Side-chain substitutions in a nanobody against an HNH domain-containing protein

The target is an HNH domain-containing protein from Oxalobacteraceae, possibly a single domain of it.

Target sequence: MPNTLKRFRASAFLRQHGRCIYCDKPMWLSGLVLFADEQNLTVKQARHRQCTAEHLCARKNGGNDTSANIAAACLFCNLRRHQRKAELTPEQFRVHVRTRMARGRWHL

Starting nanobody, numbered sequentially along the chain: QLQLVESGGGLVQAGGSMRLSCAASGTFSILVAGWHRQAPGKQRELVAKIDGEGTEYDDSVKGRFTISRDNTKNTVYLQMNSLKVEDTAVYYCAAIFDGPTLRSYWGQGTQVTVSS

Here is the predicted structure of the unmutated complex.
């Protein structure tokens, strides 16, 4: 990860209290095994909680690596949002995620 | 062991000023630091943040609060002016260091009480 993205991710992580902008679950920047123990998760589950630099406007849609376009999201949410053929806005995706979570249908 | 030690809180009358300090133990430089506050019955909220790109403030404190840092002392400050009763909260220093382990570190919190 470029040093600028590392800084923007760290800044977003701190602003967000270490929680994902979409699912609102705790994330980790480093220390997977310790995080898994702290959250009572398997290592596989904890990998999904890795903090990523979330592009609010995806690069494929013209988004860039600026502070204004970078938030913090867990790996699971980041991958699911950006696997979509048509990108949802951050707000639309958050509603989608929270709706799925309310039914126990998000983080495996 | 890396720690954040806050100081400077206490009781102050409305309209007054107070300066909070947050000293980092250890040898790693601060990548990003900030002050959060938690009022009774409220969620912890970001008040001010400083990194290599600049500073950021919550709208409720702009023009009254100033975040700064002294890299030679590995210390972050929050100067709070024109204090209001609504600023009453526990204030927490938080930081992420530029080192091999990236995680947030939090101070123990310091009470700021603004009386009318």
């Amino acid at each position: 990860m470029p040093n600028t993205l590392k800084r923007f991710r760290a800044s977003a992580f701190l602003r967000q209290h270490g929680r994902c902008i979409y699912c609102d679950k705790p994330m980790w920047l480093s220390g997977l095994v310790l995080f898994a123990d702290e959250q009572n998760l398997t290592v596989k589950q904890a990998r999904h909680r890795q903090c990523t630099a979330e592009h609010l406007c995806a690069r494929k849609n013209g988004g860039n690596d600026t502070s204004a376009n970078i938030a913090a999201a867990c790996l699971f949410c980041n991958l699911r949002r950006h696997q979509r053929k048509a990108e949802l806005t951050p707000e639309q995706f958050r509603v989608h995620v929270r709706t799925r979570m309310a039914r126990g249908r998000w983080h495996l | 062991q890396l720690q954040l030690v806050e100081s400077g809180g206490g009781l102050v009358q409305a309209g007054g000023s107070m300066r909070l300090s947050c000293a980092a133990s250890g040898t790693f430089s601060i990548l990003v630091a900030g002050w959060h506050r938690q009022a009774p019955g409220k969620q912890r909220e970001l008040v001010a943040k400083i990194d290599g790109e600049g500073t950021e403030y919550d709208d409720s404190v702009k023009g009254r609060f100033t975040i700064s840092r002294d890299n030679t002392k590995n210390t972050v400050y929050l100067q709070m002016n024109s204090l209001k009763v609504e600023d009453t909260a526990v204030y927490y220093c938080a930081a992420i260091f530029d080192g091999p382990t990236l995680r947030s570190y939090w101070g123990q919190g310091t009470q700021v009480t603004v009386s009318s």

All structures and binding effects described here are computed, not measured.

1. The nanobody substitutions R103V and S104F, both in CDR3, together have a positive predicted effect. S104 only grazes target F13, whereas phenylalanine packs against it, plausibly burying more nonpolar surface. Position 103 stays peripheral, trading a faint contact with target L34 for one with target S30. The comparison does not separate the two contributions, and both substitutions enter the parent sequence, the best design so far.

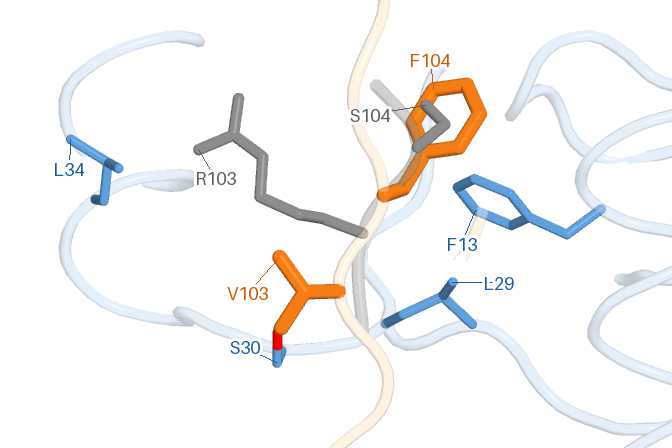
R103V and S104F near target F13, L29, S30 and L34, with old side chains in gray, new ones in orange and target residues in blue. These views use one predicted model apiece and draw its polar contacts as dashes; some don't hold up in repeat predictions, and the text doesn't count them.

2. With T101P in CDR3, the variant is predicted to bind more tightly. Threonine scarcely reaches S30 in a target loop, while proline rests against it. Proline also restricts the backbone, so it may help hold CDR3 in a suitable shape. T101P joins the parent sequence.

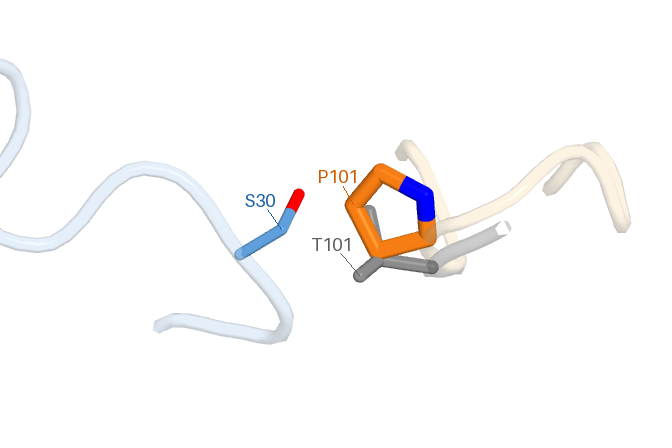
T101P beside target S30.

3. The reversion F104S has a strongly negative predicted effect. Packing against target F13 dwindles to a marginal contact, and nanobody P101 no longer rests on target S30. A hydrogen bond gained between framework H36 and target H17 does not compensate. With its present neighbors, the phenylalanine appears to help seat CDR3, and it stays in the parent sequence.

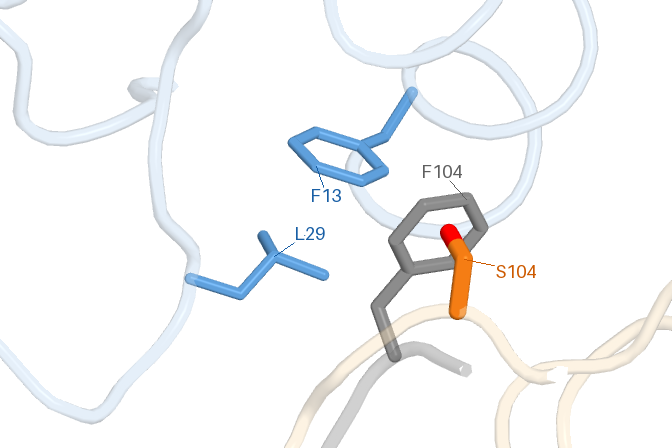
F104S near target F13 and L29.

4. A variant combining I96L and L102D in CDR3 is predicted to bind much more weakly. I96 contacts target A10, F13 and L29, but leucine keeps only A10. Aspartate at 102 forms a salt bridge with target K6 while losing the contact with target L29 and the backbone hydrogen bond to target S30. Nanobody V32 also shifts from target S11 and L14 toward R7. The interface seems to rearrange unfavorably, though neither substitution can be blamed alone.

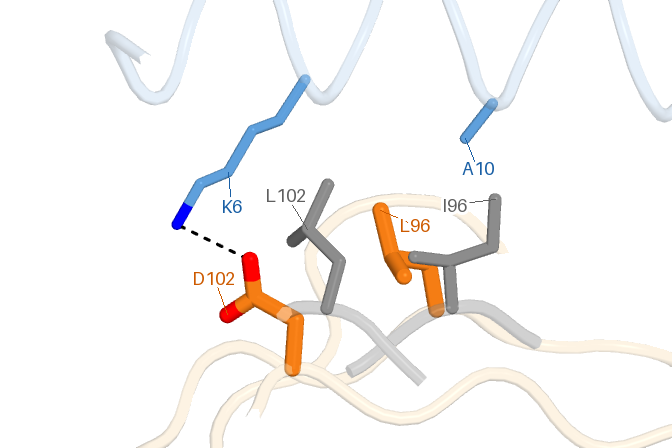
I96L and L102D near target K6 and A10, with the old binder laid onto the new pose.

5. L102M leaves predicted binding essentially unchanged. Methionine preserves the backbone hydrogen bond to target S30 but gives up leucine's packing on target K6 and L29, and the salt bridge from nanobody D98 to target K6 disappears. These side-chain contacts therefore seem dispensable, at least with methionine present. The parent sequence keeps leucine.

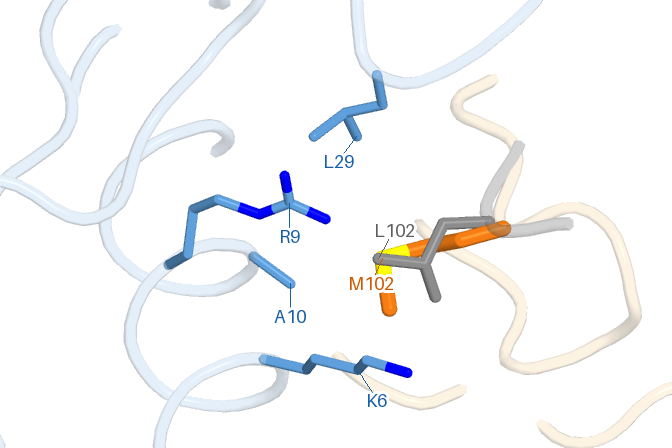
L102M among target K6, R9, A10 and L29.

6. For P101S with V103P, the predicted effect is strongly negative. In the parent sequence, P101 lies against target S30 and V103 brushes it. The variant cannot be placed reliably on the target, so its contacts are unknown. Moving a proline two places along CDR3 may distort the segment that meets the target loop.

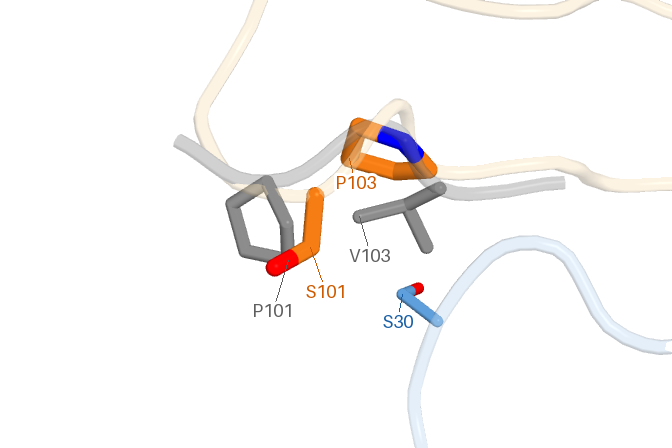
P101S and V103P beside target S30.

7. The CDR1 variant V32L is predicted to bind far more weakly. Valine fits against A10, S11 and L14 on the target helix, whereas no dependable complex emerges with leucine. Both side chains are hydrophobic, which points to shape as the likely problem: leucine is longer, branches farther from the backbone and may crowd the helix.

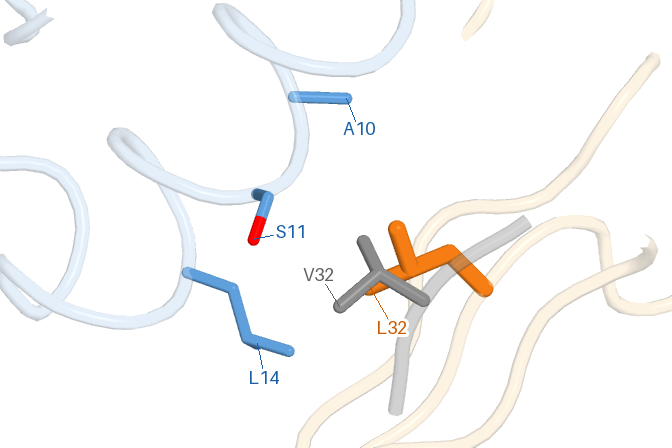
V32L with target A10, S11 and L14.

8. Pairing E53N in CDR2 with I96T in CDR3 has a large negative predicted effect. E53 ordinarily lies against target F8, and I96 against target A10, F13 and L29. Threonine would bring a hydroxyl into that nonpolar patch, and asparagine removes a negative charge near a basic helix. Either could matter, but the variant's binding geometry is too uncertain to say.

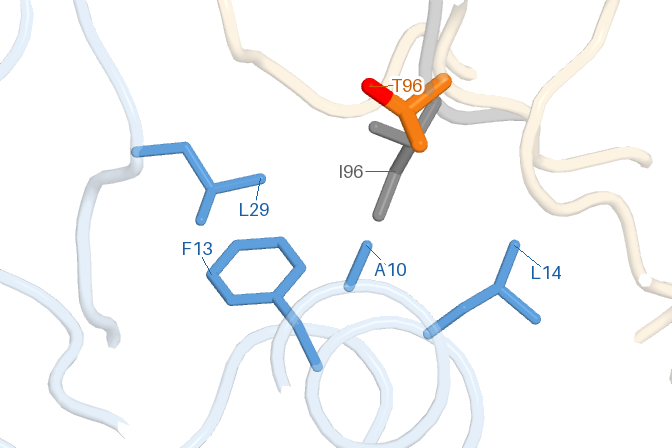
I96T near target A10, F13, L14 and L29, with the variant laid onto the earlier design's pose.

9. With E56R in CDR2 and L102V in CDR3, the nanobody is predicted to bind much more weakly. E56 forms a salt bridge with target R15, so arginine would set like charges together. Valine shortens a side chain that reaches target K6 and L29. Repulsion is a reasonable explanation, although the substitutions are not separated and no trustworthy bound structure is available.

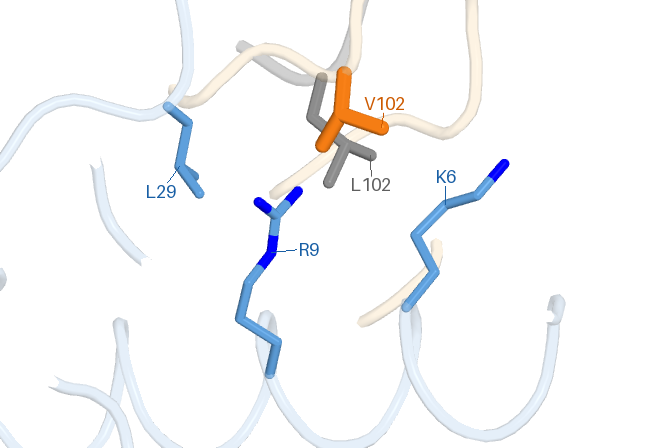
L102V near target K6, R9 and L29.

10. V103D alone has a strongly negative predicted effect. Valine makes only slight contact with target S30, and aspartate adds a hydrogen bond to it, so the contacts do not explain the loss. The cost of partly desolvating a carboxylate, or a change in loop preference, might outweigh the new bond.

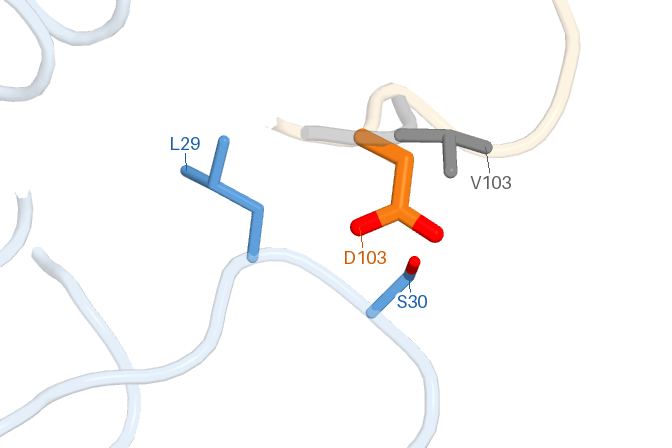
V103D beside target L29 and S30.

11. The variant carrying D51G in CDR2 and F104V in CDR3 is predicted to bind far more weakly. Glycine removes the side chain that hydrogen-bonds to target S11, and valine replaces the ring that meets target F13. Two separate parts of the interface are thus altered at once. With no reliable placement of the variant, their shares of the loss remain unknown.

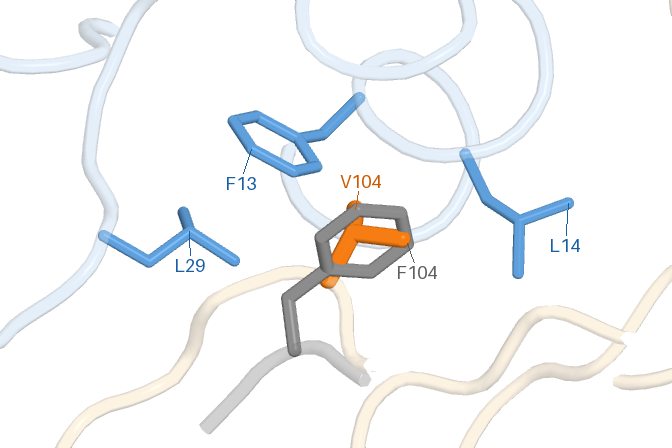
F104V near target F13, L14 and L29, with the variant laid onto the earlier design's pose.

12. Together, V103P and F104L have a large negative predicted effect. The parent residues lightly touch target S30 and pack against target F13, respectively, while the new contacts cannot be assigned with confidence. Proline removes a backbone NH and may bend CDR3 unfavorably, and leucine may fit differently from a flat ring.

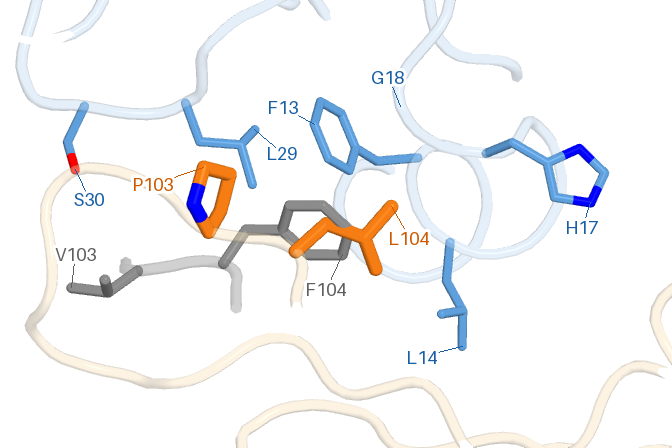
V103P and F104L with target F13, L14, H17, G18, L29 and S30.

13. Combining D98L and L102I in CDR3 gives a variant predicted to bind more weakly. Leucine at 98 loses the salt bridge to target K6 and finds no lasting contact. Isoleucine at 102 retains target L29 and the backbone hydrogen bond to target S30, but also lets go of K6. Variant 5 loses both contacts with that lysine at no evident cost, so the penalty may instead reflect an exposed leucine or altered branching within the loop.

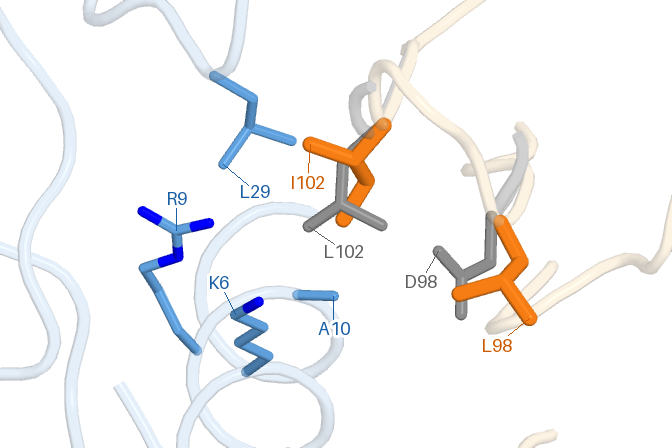
D98L and L102I near target K6, R9, A10 and L29.

14. The predicted effect of F104P is strongly negative. The ring that lies against target F13 is removed, and the variant has no well-defined position on the target. Because proline constrains the backbone as well as changing the side chain, the loss may involve the shape of CDR3 in addition to its packing.

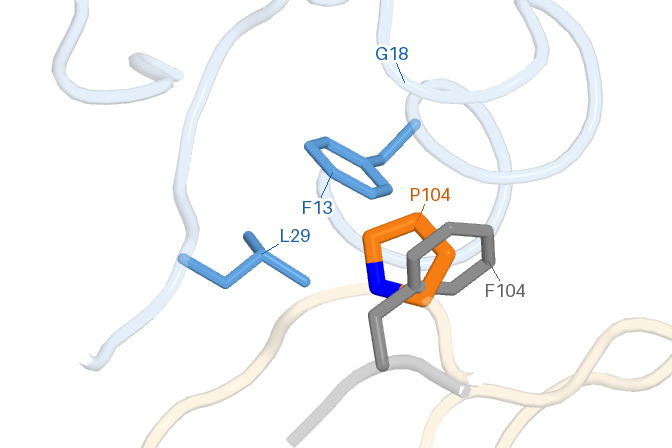
F104P near target F13, G18 and L29, with the variant laid onto the earlier design's pose.

15. With A33Y in CDR1 and E53W in CDR2, the variant is predicted to bind much more weakly. Tyrosine, like alanine, hardly touches target L14. Tryptophan keeps the contact with target F8 and extends to target T4 and R7, while framework R44 gains packing and a backbone hydrogen bond with target H17. These added contacts do not account for the result. Crowding within the nanobody at 33 or loss of charge at 53 could contribute.

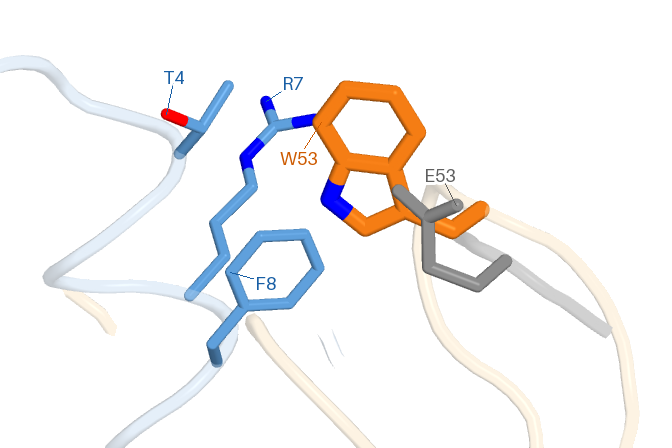
E53W with target T4, R7 and F8.

16. F104Y has a large negative predicted effect. Tyrosine adds only a hydroxyl to the ring that packs against target F13, yet no convincing bound arrangement results. The surroundings of the ring tip may lack either room or a hydrogen-bond partner for this group.

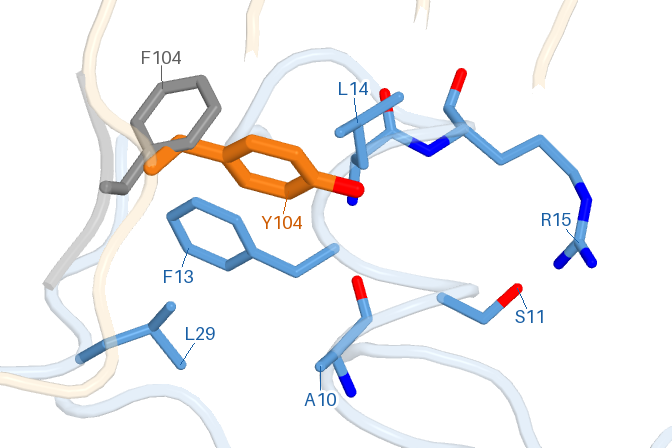
F104Y near target A10, S11, F13, L14, R15 and L29, with the variant laid onto the earlier design's pose.

17. The CDR2 variant E56D is predicted to bind far more weakly. Glutamate both packs against target R15 and forms a salt bridge with it, whereas aspartate, one methylene shorter, holds no steady target contact. New contacts between framework R44 and target H17 do not make up the difference. Since the charge is unchanged, reach appears to be what matters.

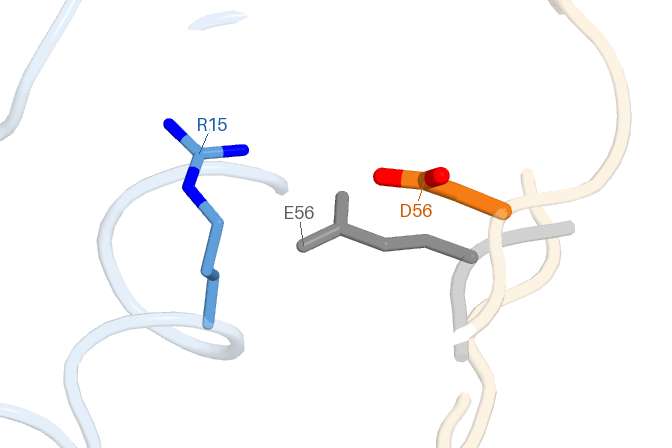
E56D beside target R15.

18. A variant with I96V and F104S in CDR3 is predicted to bind more tightly. Valine keeps target A10 and L29 but releases target F13, against which S104 and framework W106 now pack. Framework R44 gains packing and a hydrogen bond with target H17, while nanobody L31 loses target R7. F104S alone is strongly unfavorable in variant 3, so the difference comes from I96V. Trimming residue 96 may let the nanobody settle differently around target F13, although the effect of I96V alongside F104 is untested. Both substitutions enter the parent sequence.

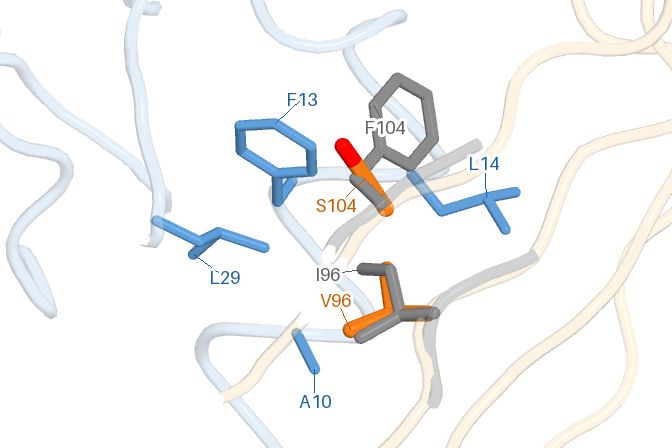
I96V and F104S with target A10, F13, L14 and L29.

Variant 18 is the best design overall and is predicted to bind much more tightly than the starting nanobody, with a confidently modelled interface. It differs from the start by I96V, T101P and R103V, since position 104 has returned to serine.

Final sequence: QLQLVESGGGLVQAGGSMRLSCAASGTFSILVAGWHRQAPGKQRELVAKIDGEGTEYDDSVKGRFTISRDNTKNTVYLQMNSLKVEDTAVYYCAAVFDGPPLVSYWGQGTQVTVSS

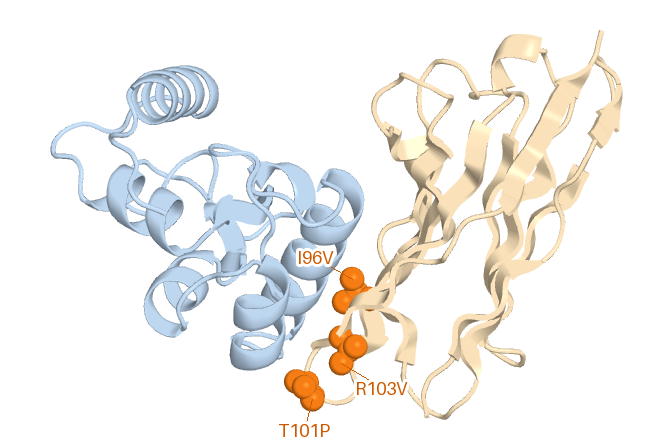
The final complex, with the target in pale blue, the nanobody in pale orange and the side chains that differ from the start as orange spheres.

The predictions favor a binder that covers the nonpolar patch of target A10, F13, L14 and L29 with closely fitting side chains. Nanobody L31, V32, A94 and V96 supply much of this surface, with valine preferred over leucine at 32. Positions 96 and 104 are best chosen as a pair: isoleucine at 96 favors phenylalanine at 104, but valine with serine does better still, with W106 also meeting target F13.

Around this patch, the favored design uses polar contacts. Position 56 calls for the reach of glutamate to pair with target R15. Nanobody K49 and D51 hydrogen-bond to target S11, and framework H36, R44 and W106 gather around target H17, although none of these is tested singly. At the target loop, the predictions favor proline at 101, leucine or methionine at 102 with its backbone bonded to target S30, and valine over aspartate at 103.

The predictions argue against added bulk at 32, a shorter acid at 56, and tyrosine or proline at 104. They also give little reason to pursue extra contacts for their own sake, since variants that gain a hydrogen bond, a salt bridge or broader packing can still be predicted to bind much more weakly.